Biochemist: To grip a protein surface that mixes oily and charged side chains, a binder has to bury the first kind without stranding the second away from water. That is the problem posed by the Cgi121-like subunit of the KEOPS complex from Thermococcus.

The target sequence is: MRGITDNLHIARVLVKNVEKLIPKIGGDFQVVKADCWEQVAFAALLAMRSFERGTNHAKTLGGEMLLRLAGTLQIKDAIKNHGAGEGENYLVVFGSGERAKEILAELGLEELPLIDCNKEKSKRFFEKAALVEVL

Our starting design, an 81-residue minibinder, is: METFRDFIDDLFSDPSPSFDEFVKKLAKEILKKAFKVIPEKNDGDNPDDPDDTREEIDERFERAVERLAEDLKEFIKVLLE

Predicted starting complex, target first:
């Protein structure tokens, strides 16, 4: 688990049954498919900043970060490309480290080591996440 | 192996006068590439969108640059801490 801010925590997790997971996804966390933790952290930070400004496109932080990850305003496309799936995912908690630990325990998810982005991936992820700012 | 930190370090090799000016320059570069991916609505030969003028499009771009620059500053602070 890594704290990005006091109100943003990220963990890489193994999801064995996505159908059991999806109904449990609450308003204060999201589960996403992504390549590396910096990709997730940047999209989540942009989502939080958009809510502070009132420039968000989605009704929830989890939905907004999905739009930023996918570089689209279409939530169905964002869910298709980056929504929770079986295998390796990122849990994103818009809350304290204690809240993040509670969510991990409640969901029964195995925590995995974070994966660092390489330089080329980082450039592409910044471009996709920034795309939503100009739509 | 190049990491995300190496990407940030390369960007900071530019001899910009200030961190704010450097981050604004970076935000512009990112957004220019993003615009190239989206077909322009009002720069074509027949783009008639009565909702937007050239001036309004330029203002949206500059506001997006300002927002992205603020967000990049926050993200870079997170990475350095």
């Amino acid at each position: 688990m890594r704290g990005i801010t006091d109100n943003l925590h990220i963990a890489r997790v193994l999801v064995k049954n996505v159908e059991k997971l999806i109904p449990k996804i609450g308003g204060d966390f999201q589960v996403v498919k992504a390549d590396c933790w910096e990709q997730v952290a940047f999209a989540a930070l942009l989502a939080m900043r958009s809510f502070e400004r009132g420039t968000n496109h989605a009704k929830t932080l989890g939905g907004e970060m999905l739009l930023r990850l996918a570089g689209t305003l279409q939530i169905k496309d964002a869910i298709k490309n980056h929504g929770a799936g079986e295998g390796e995912n990122y849990l994103v908690v818009f809350g304290s480290g204690e809240r993040a630990k509670e969510i991990l325990a409640e969901l029964g998810l195995e925590e995995l080591p974070l994966i660092d982005c390489n330089k080329e991936k980082s450039k592409r992820f910044f471009e996709k996440a920034a795309l939503v700012e100009v739509l | 192996m190049e990491t995300f930190r190496d990407f940030i370090d390369d960007l900071f090799s530019d001899p910009s006068p200030s961190f704010d000016e450097f981050v604004k320059k970076l935000a512009k570069e990112i957004l220019k590439k993003a615009f190239k991916v989206i077909p322009e609505k009002n720069d074509g030969d027949n783009p008639d969108d009565p909702d937007d003028t050239r001036e309004e499009i330029d203002e949206r771009f500059e506001r997006a640059v300002e927002r992205l620059a603020e967000d990049l500053k926050e993200f870079i602070k997170v990475l350095l801490e």

Structural biologist: Every structure here, and every verdict on whether binding rises, falls or holds, is computed rather than measured. Each variant is compared with the working design, the best so far. That begins as the starting sequence, which cannot be placed on the target with confidence.

Biochemist: Suppose we introduce glutamate 70 to tyrosine and valine 78 to arginine, both in the binder's third helix. What happens to binding?

Structural biologist: It probably weakens. Neither version docks convincingly, so there are no reliable contacts to explain why. The starting sequence stays.

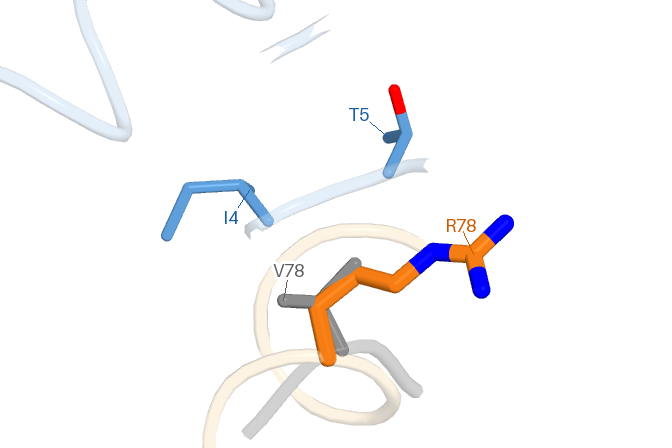
Valine 78 to arginine near target Ile4 and Thr5, with the old side chain gray, the new one orange and target residues blue. Here and below, any dashes link polar atoms that lie close in one sampled model; the text counts only contacts that most of the models share.

Biochemist: Will isoleucine 38 to alanine, in a loop, and arginine 67 to asparagine, in the third helix, let the binder engage more strongly?

Structural biologist: No, about as strongly, by prediction. Trimming a hydrophobic side chain and removing a charge leaves the placement uncertain, and neither mutation is kept.

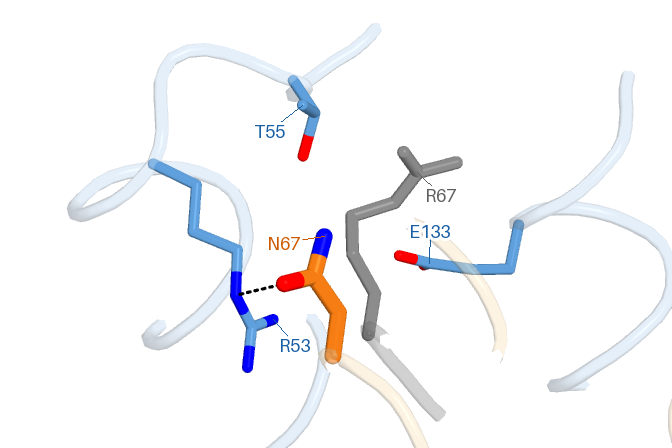
Arginine 67 to asparagine, with target Arg53, Thr55 and Glu133.

Biochemist: Could alanine 34 to lysine, in the second helix, and phenylalanine 75 to glutamine, in the third, weaken the interaction?

Structural biologist: Yes, they likely weaken it, so both are dropped. Each makes a nonpolar position polar, which might cost hydrophobic burial, but without a trustworthy complex that is conjecture.

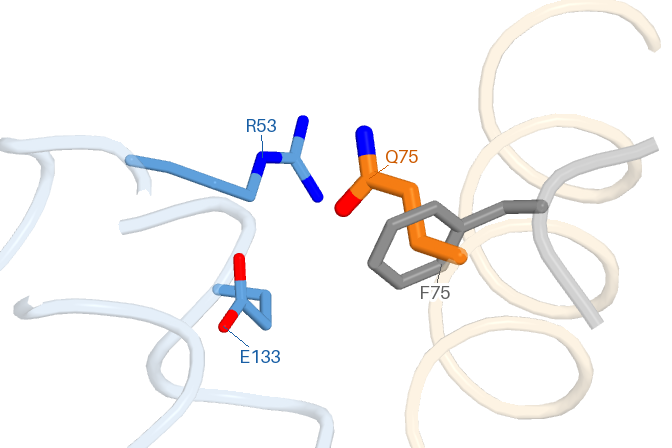
Phenylalanine 75 to glutamine, the old binder overlaid on the new pose, with target Arg53 and Glu133.

Biochemist: Suppose we make glutamate 2 to lysine, in the opening loop, and arginine 60 to tyrosine, in the third helix. What then?

Structural biologist: Probably little change at all. The binder still finds no dependable position, so I cannot assign partners to either residue. Neither mutation carries forward.

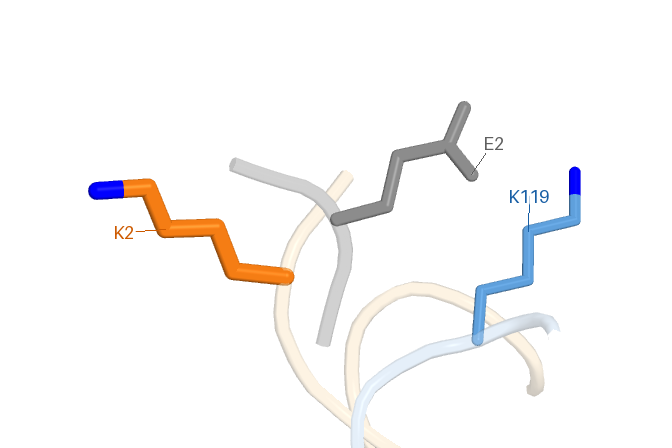
Glutamate 2 to lysine, with target Lys119.

Biochemist: Will glutamate 70 to lysine, alone, strengthen the engagement?

Structural biologist: Yes, the prediction improves, and this becomes the working design. There is now a pose worth interpreting. Oddly, the binder's Lys70 lies near target Arg53, where like charges should repel, so its contacts don't explain the gain.

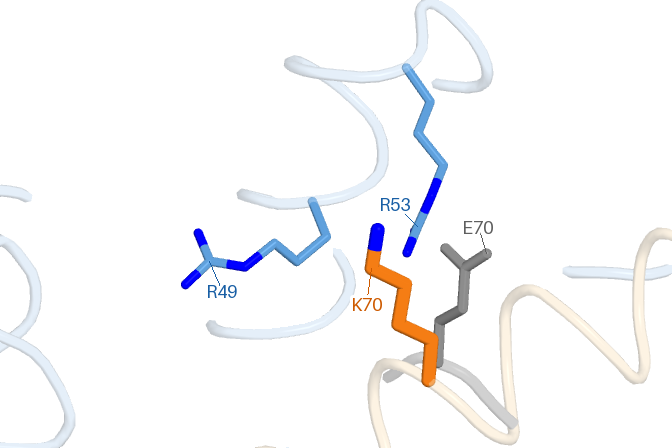
Glutamate 70 to lysine, with target Arg49 and Arg53.

Biochemist: Could alanine 64 to leucine with arginine 67 to asparagine, both in the third helix, weaken the interaction?

Structural biologist: Unlikely; it should stay similar. Position 64 switches from target Glu133 to Val134. The binder's Arg67 touches target Arg53 and Thr55, and holds Glu133 by a salt bridge and a hydrogen bond to its backbone. Asn67 retains only Arg53, now with hydrogen bonds, while binder Leu31 and Leu68 leave target Ala130. Gains and losses may cancel, and the working design stands.

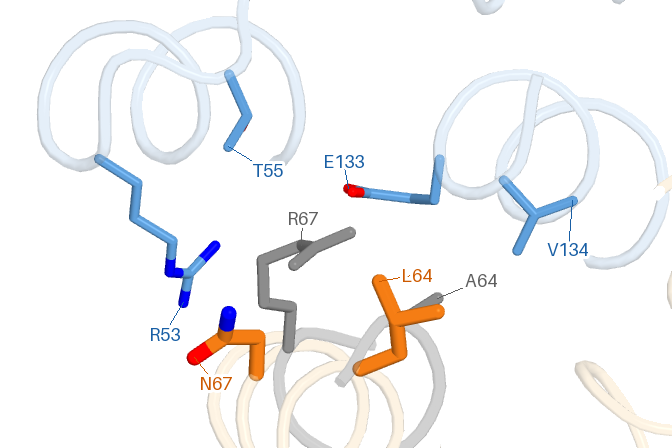
Arginine 67 to asparagine and alanine 64 to leucine, with target Arg53, Thr55, Glu133 and Val134.

Biochemist: Suppose the first helix takes phenylalanine 4 to tyrosine and phenylalanine 7 to tryptophan. How does binding respond?

Structural biologist: It probably changes little. Tyr4 keeps target Ser122 and Phe126, adding Glu38 and a main-chain hydrogen bond with Cys117. Trp7 extends from target Lys119 to Lys123 and Phe126. Wider contact evidently need not improve a prediction, and neither is adopted.

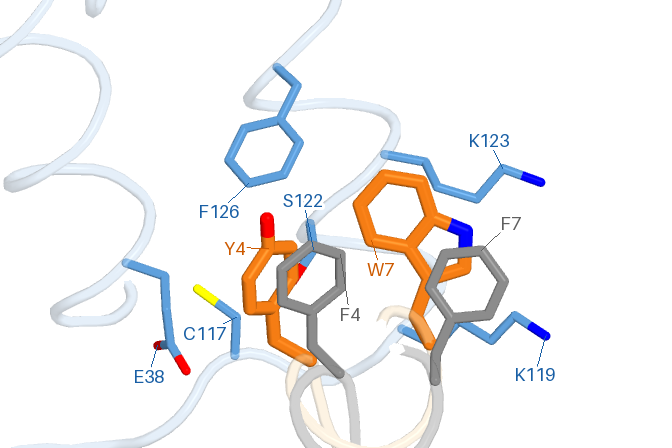
Phenylalanine 4 to tyrosine and phenylalanine 7 to tryptophan, with target Glu38, Cys117, Lys119, Ser122, Lys123 and Phe126.

Biochemist: Will methionine 1 to serine and leucine 79 to threonine, at opposite ends of the binder, tighten its hold?

Structural biologist: Yes, a tighter hold is expected, and both join the working design. Met1 only grazes target Asn118, and Ser1 has no lasting partner. Thr79 rests against target Trp37, as leucine does, and its backbone gains a hydrogen bond to target Arg2. Binder Ala64 picks up target Val134, while binder Val78 loses target Ile4. Small polar residues may suit these edges, but I cannot separate their effects.

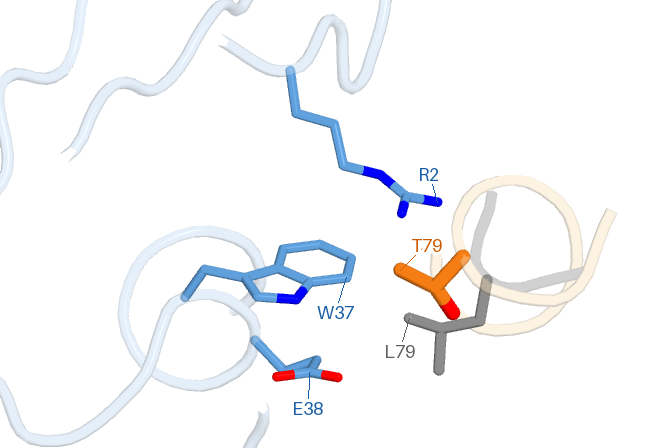
Leucine 79 to threonine, with target Arg2, Trp37 and Glu38.

Biochemist: Could phenylalanine 35 to tyrosine, in the second helix, and glutamate 74 to arginine, in the third, weaken the interaction?

Structural biologist: Yes, they likely do, and both are discarded. Tyr35 loses the phenylalanine's contact with target Val134. Arg74 still meets target Leu45, but replaces a salt bridge to target Arg49 with repulsion. New contacts elsewhere, including binder Asp71 pairing with Arg49, apparently cannot compensate. The charge reversal is a plausible cause, though it is not isolated.

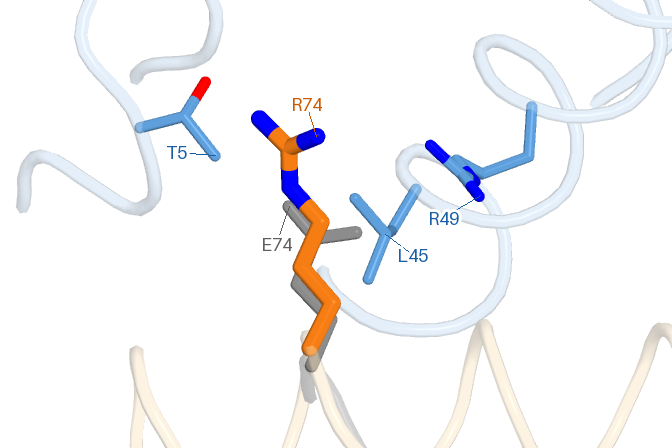
Glutamate 74 to arginine, with target Thr5, Leu45 and Arg49.

Biochemist: Suppose phenylalanine 7 to tryptophan comes by itself. What happens?

Structural biologist: Probably very little. Either ring now lies against target Lys119, Ser122, Lys123 and Phe126, so the larger one seems to offer nothing extra. Target Glu127 exchanges its contact with binder Ala34 for a salt bridge with binder Lys33. Phe7 stays.

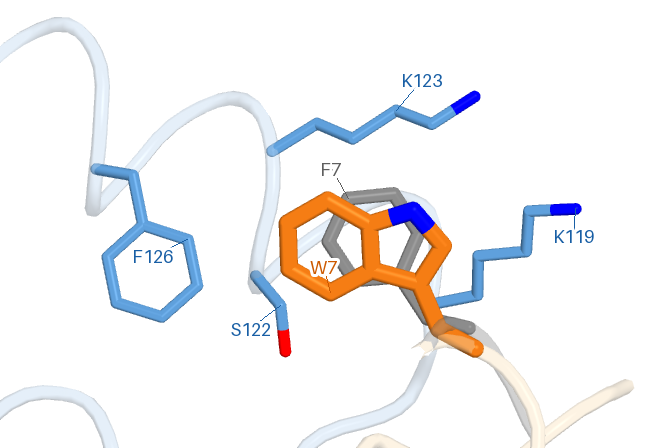
Phenylalanine 7 to tryptophan, with target Lys119, Ser122, Lys123 and Phe126.

Biochemist: Will isoleucine 30 to leucine, in the second helix, and isoleucine 76 to phenylalanine, in the third, make it engage more strongly?

Structural biologist: Yes, more strongly in the model, and both are kept. Leu30 retains target Phe126 and also reaches Glu127. Ile76 has no stable partner, whereas Phe76 meets that same Phe126, so together they may enclose its ring better. Among other shifts, binder Lys33 pairs with target Glu127, binder Val78 regains target Ile4, and binder Ala64 withdraws from the interface.

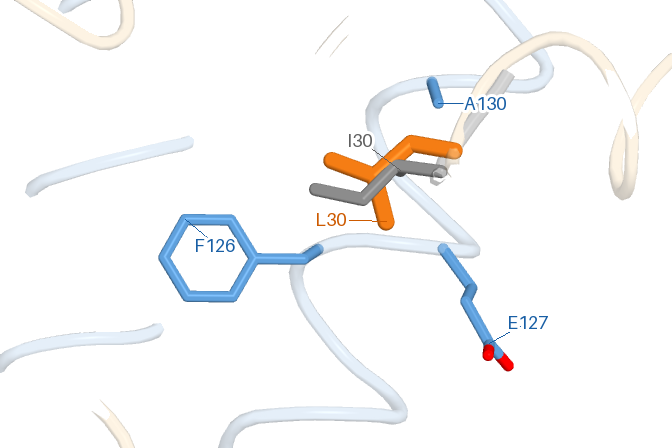
Isoleucine 30 to leucine, with target Phe126, Glu127 and Ala130.

Biochemist: Could phenylalanine 4 to tyrosine, with lysine 25 to alanine in the second helix, loosen the interaction?

Structural biologist: Unlikely; it should be comparable. Tyr4 loses target Ser122 but preserves the phenylalanine's contacts with Glu38, Cys117, Phe125 and Phe126, including the main-chain hydrogen bond. Position 25 makes no consistent target contact either way. We keep the working design.

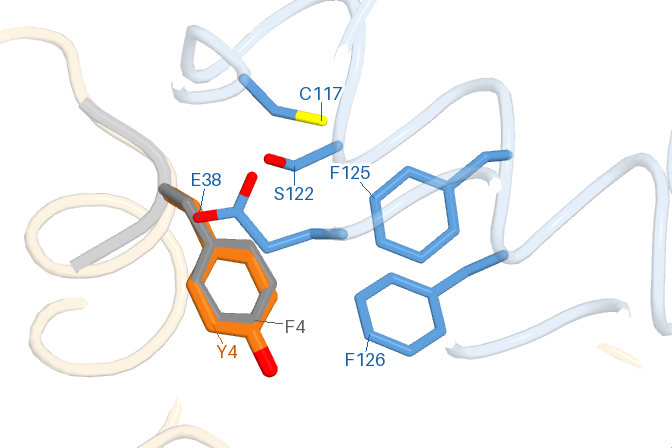
Phenylalanine 4 to tyrosine, with target Glu38, Cys117, Ser122, Phe125 and Phe126.

Biochemist: Suppose we combine phenylalanine 7 to tyrosine with arginine 67 to asparagine. What becomes of binding?

Structural biologist: It probably holds steady, and neither is retained. Tyr7 has the same neighbors as Phe7, suggesting this spot accepts various aromatic rings. Asn67 again gives up target Glu133 and hydrogen-bonds to target Arg53, perhaps an even trade.

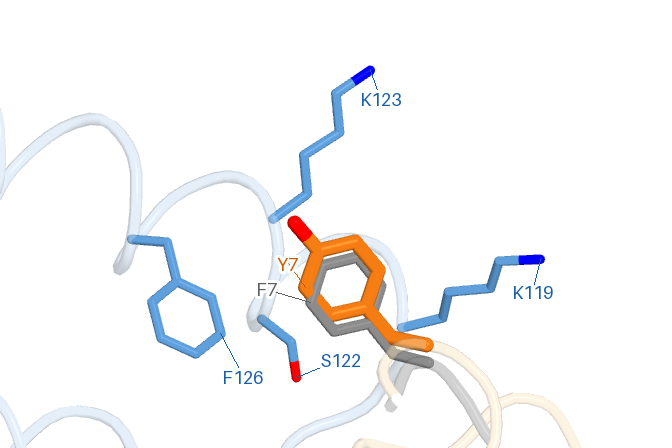
Phenylalanine 7 to tyrosine, with target Lys119, Ser122, Lys123 and Phe126.

Biochemist: Will aspartate 71 to serine, in the third helix, strengthen the binder's grip?

Structural biologist: No, it is predicted to grip far less strongly. Asp71 nestles against target Leu46 and Arg49 and forms a salt bridge with Arg53. The short, neutral serine merely brushes these residues and their neighbors, and binder Ile8 loses target Phe126. With just one mutation, the case is clear for keeping Asp71, presumably because its carboxylate complements the arginines.

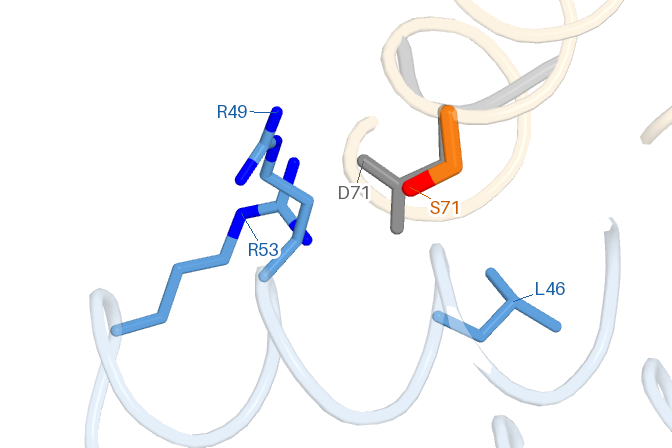
Aspartate 71 to serine, with target Leu46, Arg49 and Arg53.

Biochemist: Could aspartate 6 to asparagine, in the first helix, and leucine 30 to isoleucine weaken the interaction?

Structural biologist: Yes, likely by a large margin, so neither survives. Asp6 has slight contact with target Lys119, which Asn6 lacks. Ile30 keeps target Phe126 but loses Glu127. Binder Phe75 also leaves target Phe125, though binder Ala34 gains target Ala130. Lost charge attraction or isoleucine's branching next to the backbone could matter, but these modest shifts don't fully explain the drop.

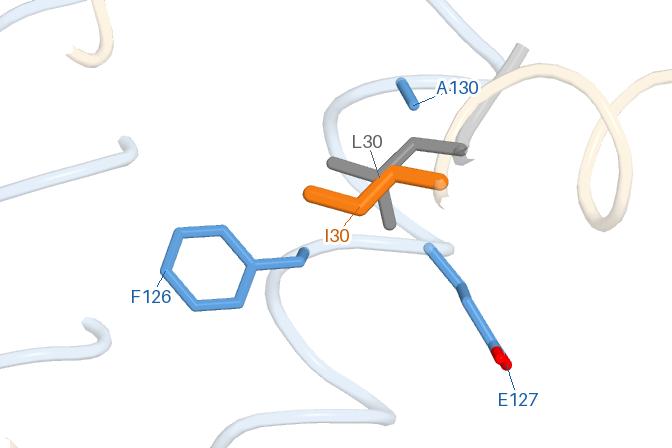
Leucine 30 to isoleucine, with target Phe126, Glu127 and Ala130.

Biochemist: Suppose arginine 67 to asparagine accompanies threonine 79 to glutamine. What happens to binding?

Structural biologist: It probably weakens sharply, and both are rejected. Asn67 makes its familiar exchange of target Glu133 for a hydrogen bond to Arg53, while Gln79 touches target Trp37 just as threonine does. Earlier pairings tolerate Asn67, so suspicion falls on Gln79 or the combination, but the contacts reveal no cause.

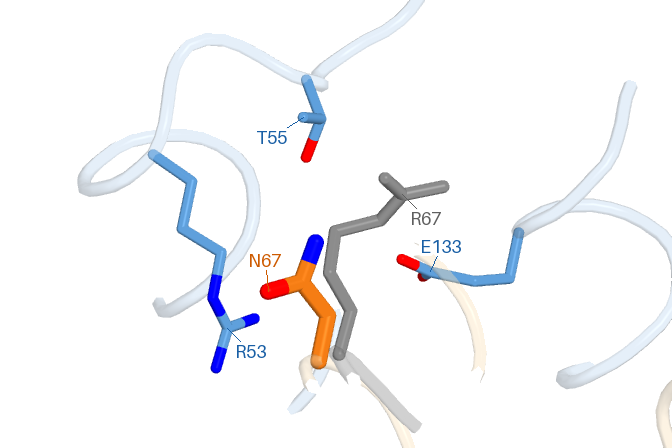
Arginine 67 to asparagine, with target Arg53, Thr55 and Glu133.

Biochemist: Will glutamate 2 to aspartate with phenylalanine 4 to tyrosine let the binder engage more strongly?

Structural biologist: Yes, the prediction is stronger, and both enter the working design. Asp2 keeps the main-chain hydrogen bond with target Lys119 and replaces glutamate's packing there with a side-chain hydrogen bond to that lysine's backbone. Tyr4 keeps its backbone link to target Cys117 but sheds packing against Cys117 and Ser122. Binder Ala34 gains target Ala130, and binder Arg67 loosens on target Glu133. Earlier variants with Tyr4 change little, so the shorter acid may be what helps, though it never appears alone.

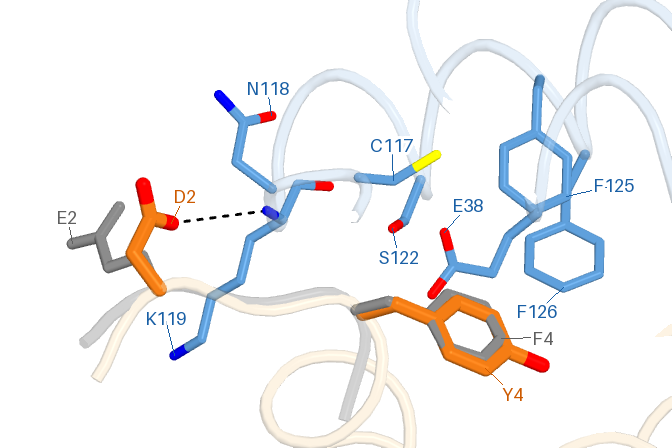
Phenylalanine 4 to tyrosine and glutamate 2 to aspartate, with target Glu38, Cys117, Asn118, Lys119, Ser122, Phe125 and Phe126.

Biochemist: Could phenylalanine 35 to tryptophan weaken the interaction?

Structural biologist: Unlikely; it should stay much the same. Trp35 settles against target Val134, which Phe35 now only skims, and binder Lys41 gains a hydrogen bond to that valine's backbone. These seemingly peripheral additions bring no computed advantage, so Phe35 remains.

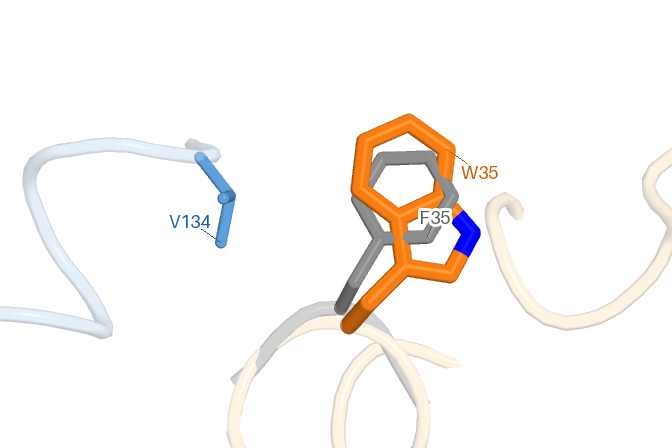
Phenylalanine 35 to tryptophan, with target Val134.

Biochemist: Which design comes out best overall?

Structural biologist: The one carrying Ser1, Asp2, Tyr4, Leu30, Lys70, Phe76 and Thr79. It is predicted to bind far better than the start, with a confidently modelled interface.

Its sequence is: SDTYRDFIDDLFSDPSPSFDEFVKKLAKELLKKAFKVIPEKNDGDNPDDPDDTREEIDERFERAVERLAKDLKEFFKVTLE

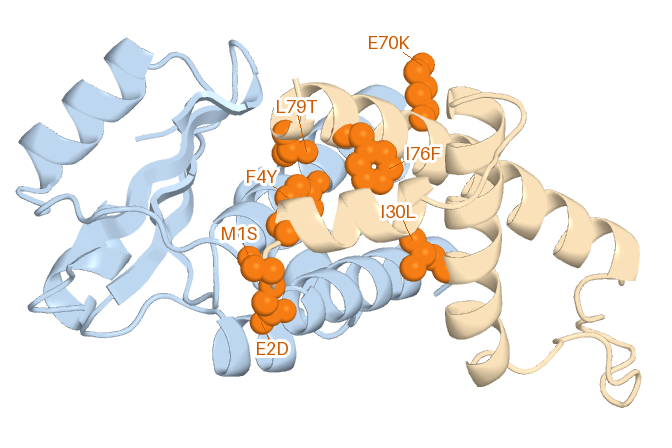
The final complex, with the target pale blue, the binder pale orange and side chains that differ from the start as orange spheres.

Biochemist: So what does this target want from a binder?

Structural biologist: The predictions favor a hydrophobic center around target Phe126, built from binder Tyr4, Phe7, Ile8, Leu30, Leu72, Phe75 and Phe76, with Phe75 also covering target Phe42, Leu45 and Phe125. Positions 4 and 7 accept more than one aromatic side chain. Nonpolar binder residues at 31, 34 and 38 cover the stretch from target Ala130 to Leu135.

Around that center, they favor complementary charges: above all binder Asp71 facing target Arg53, along with Glu74 facing Arg49, Asp10 facing Lys119 and Lys33 facing Glu127. Binder Arg67's bridge to target Glu133 looks more negotiable. At the ends, they favor binder Asp2 and Tyr4 hydrogen-bonding to the target backbone, and a compact Thr79 beside target Trp37.

The clearest thing to avoid is trading the binder's Asp71 for a small neutral residue. Paired mutations also caution against a positive charge at 74, glutamine at 79, and asparagine at 6 with isoleucine at 30. Simply enlarging the rings at 7 or 35 brings no predicted benefit.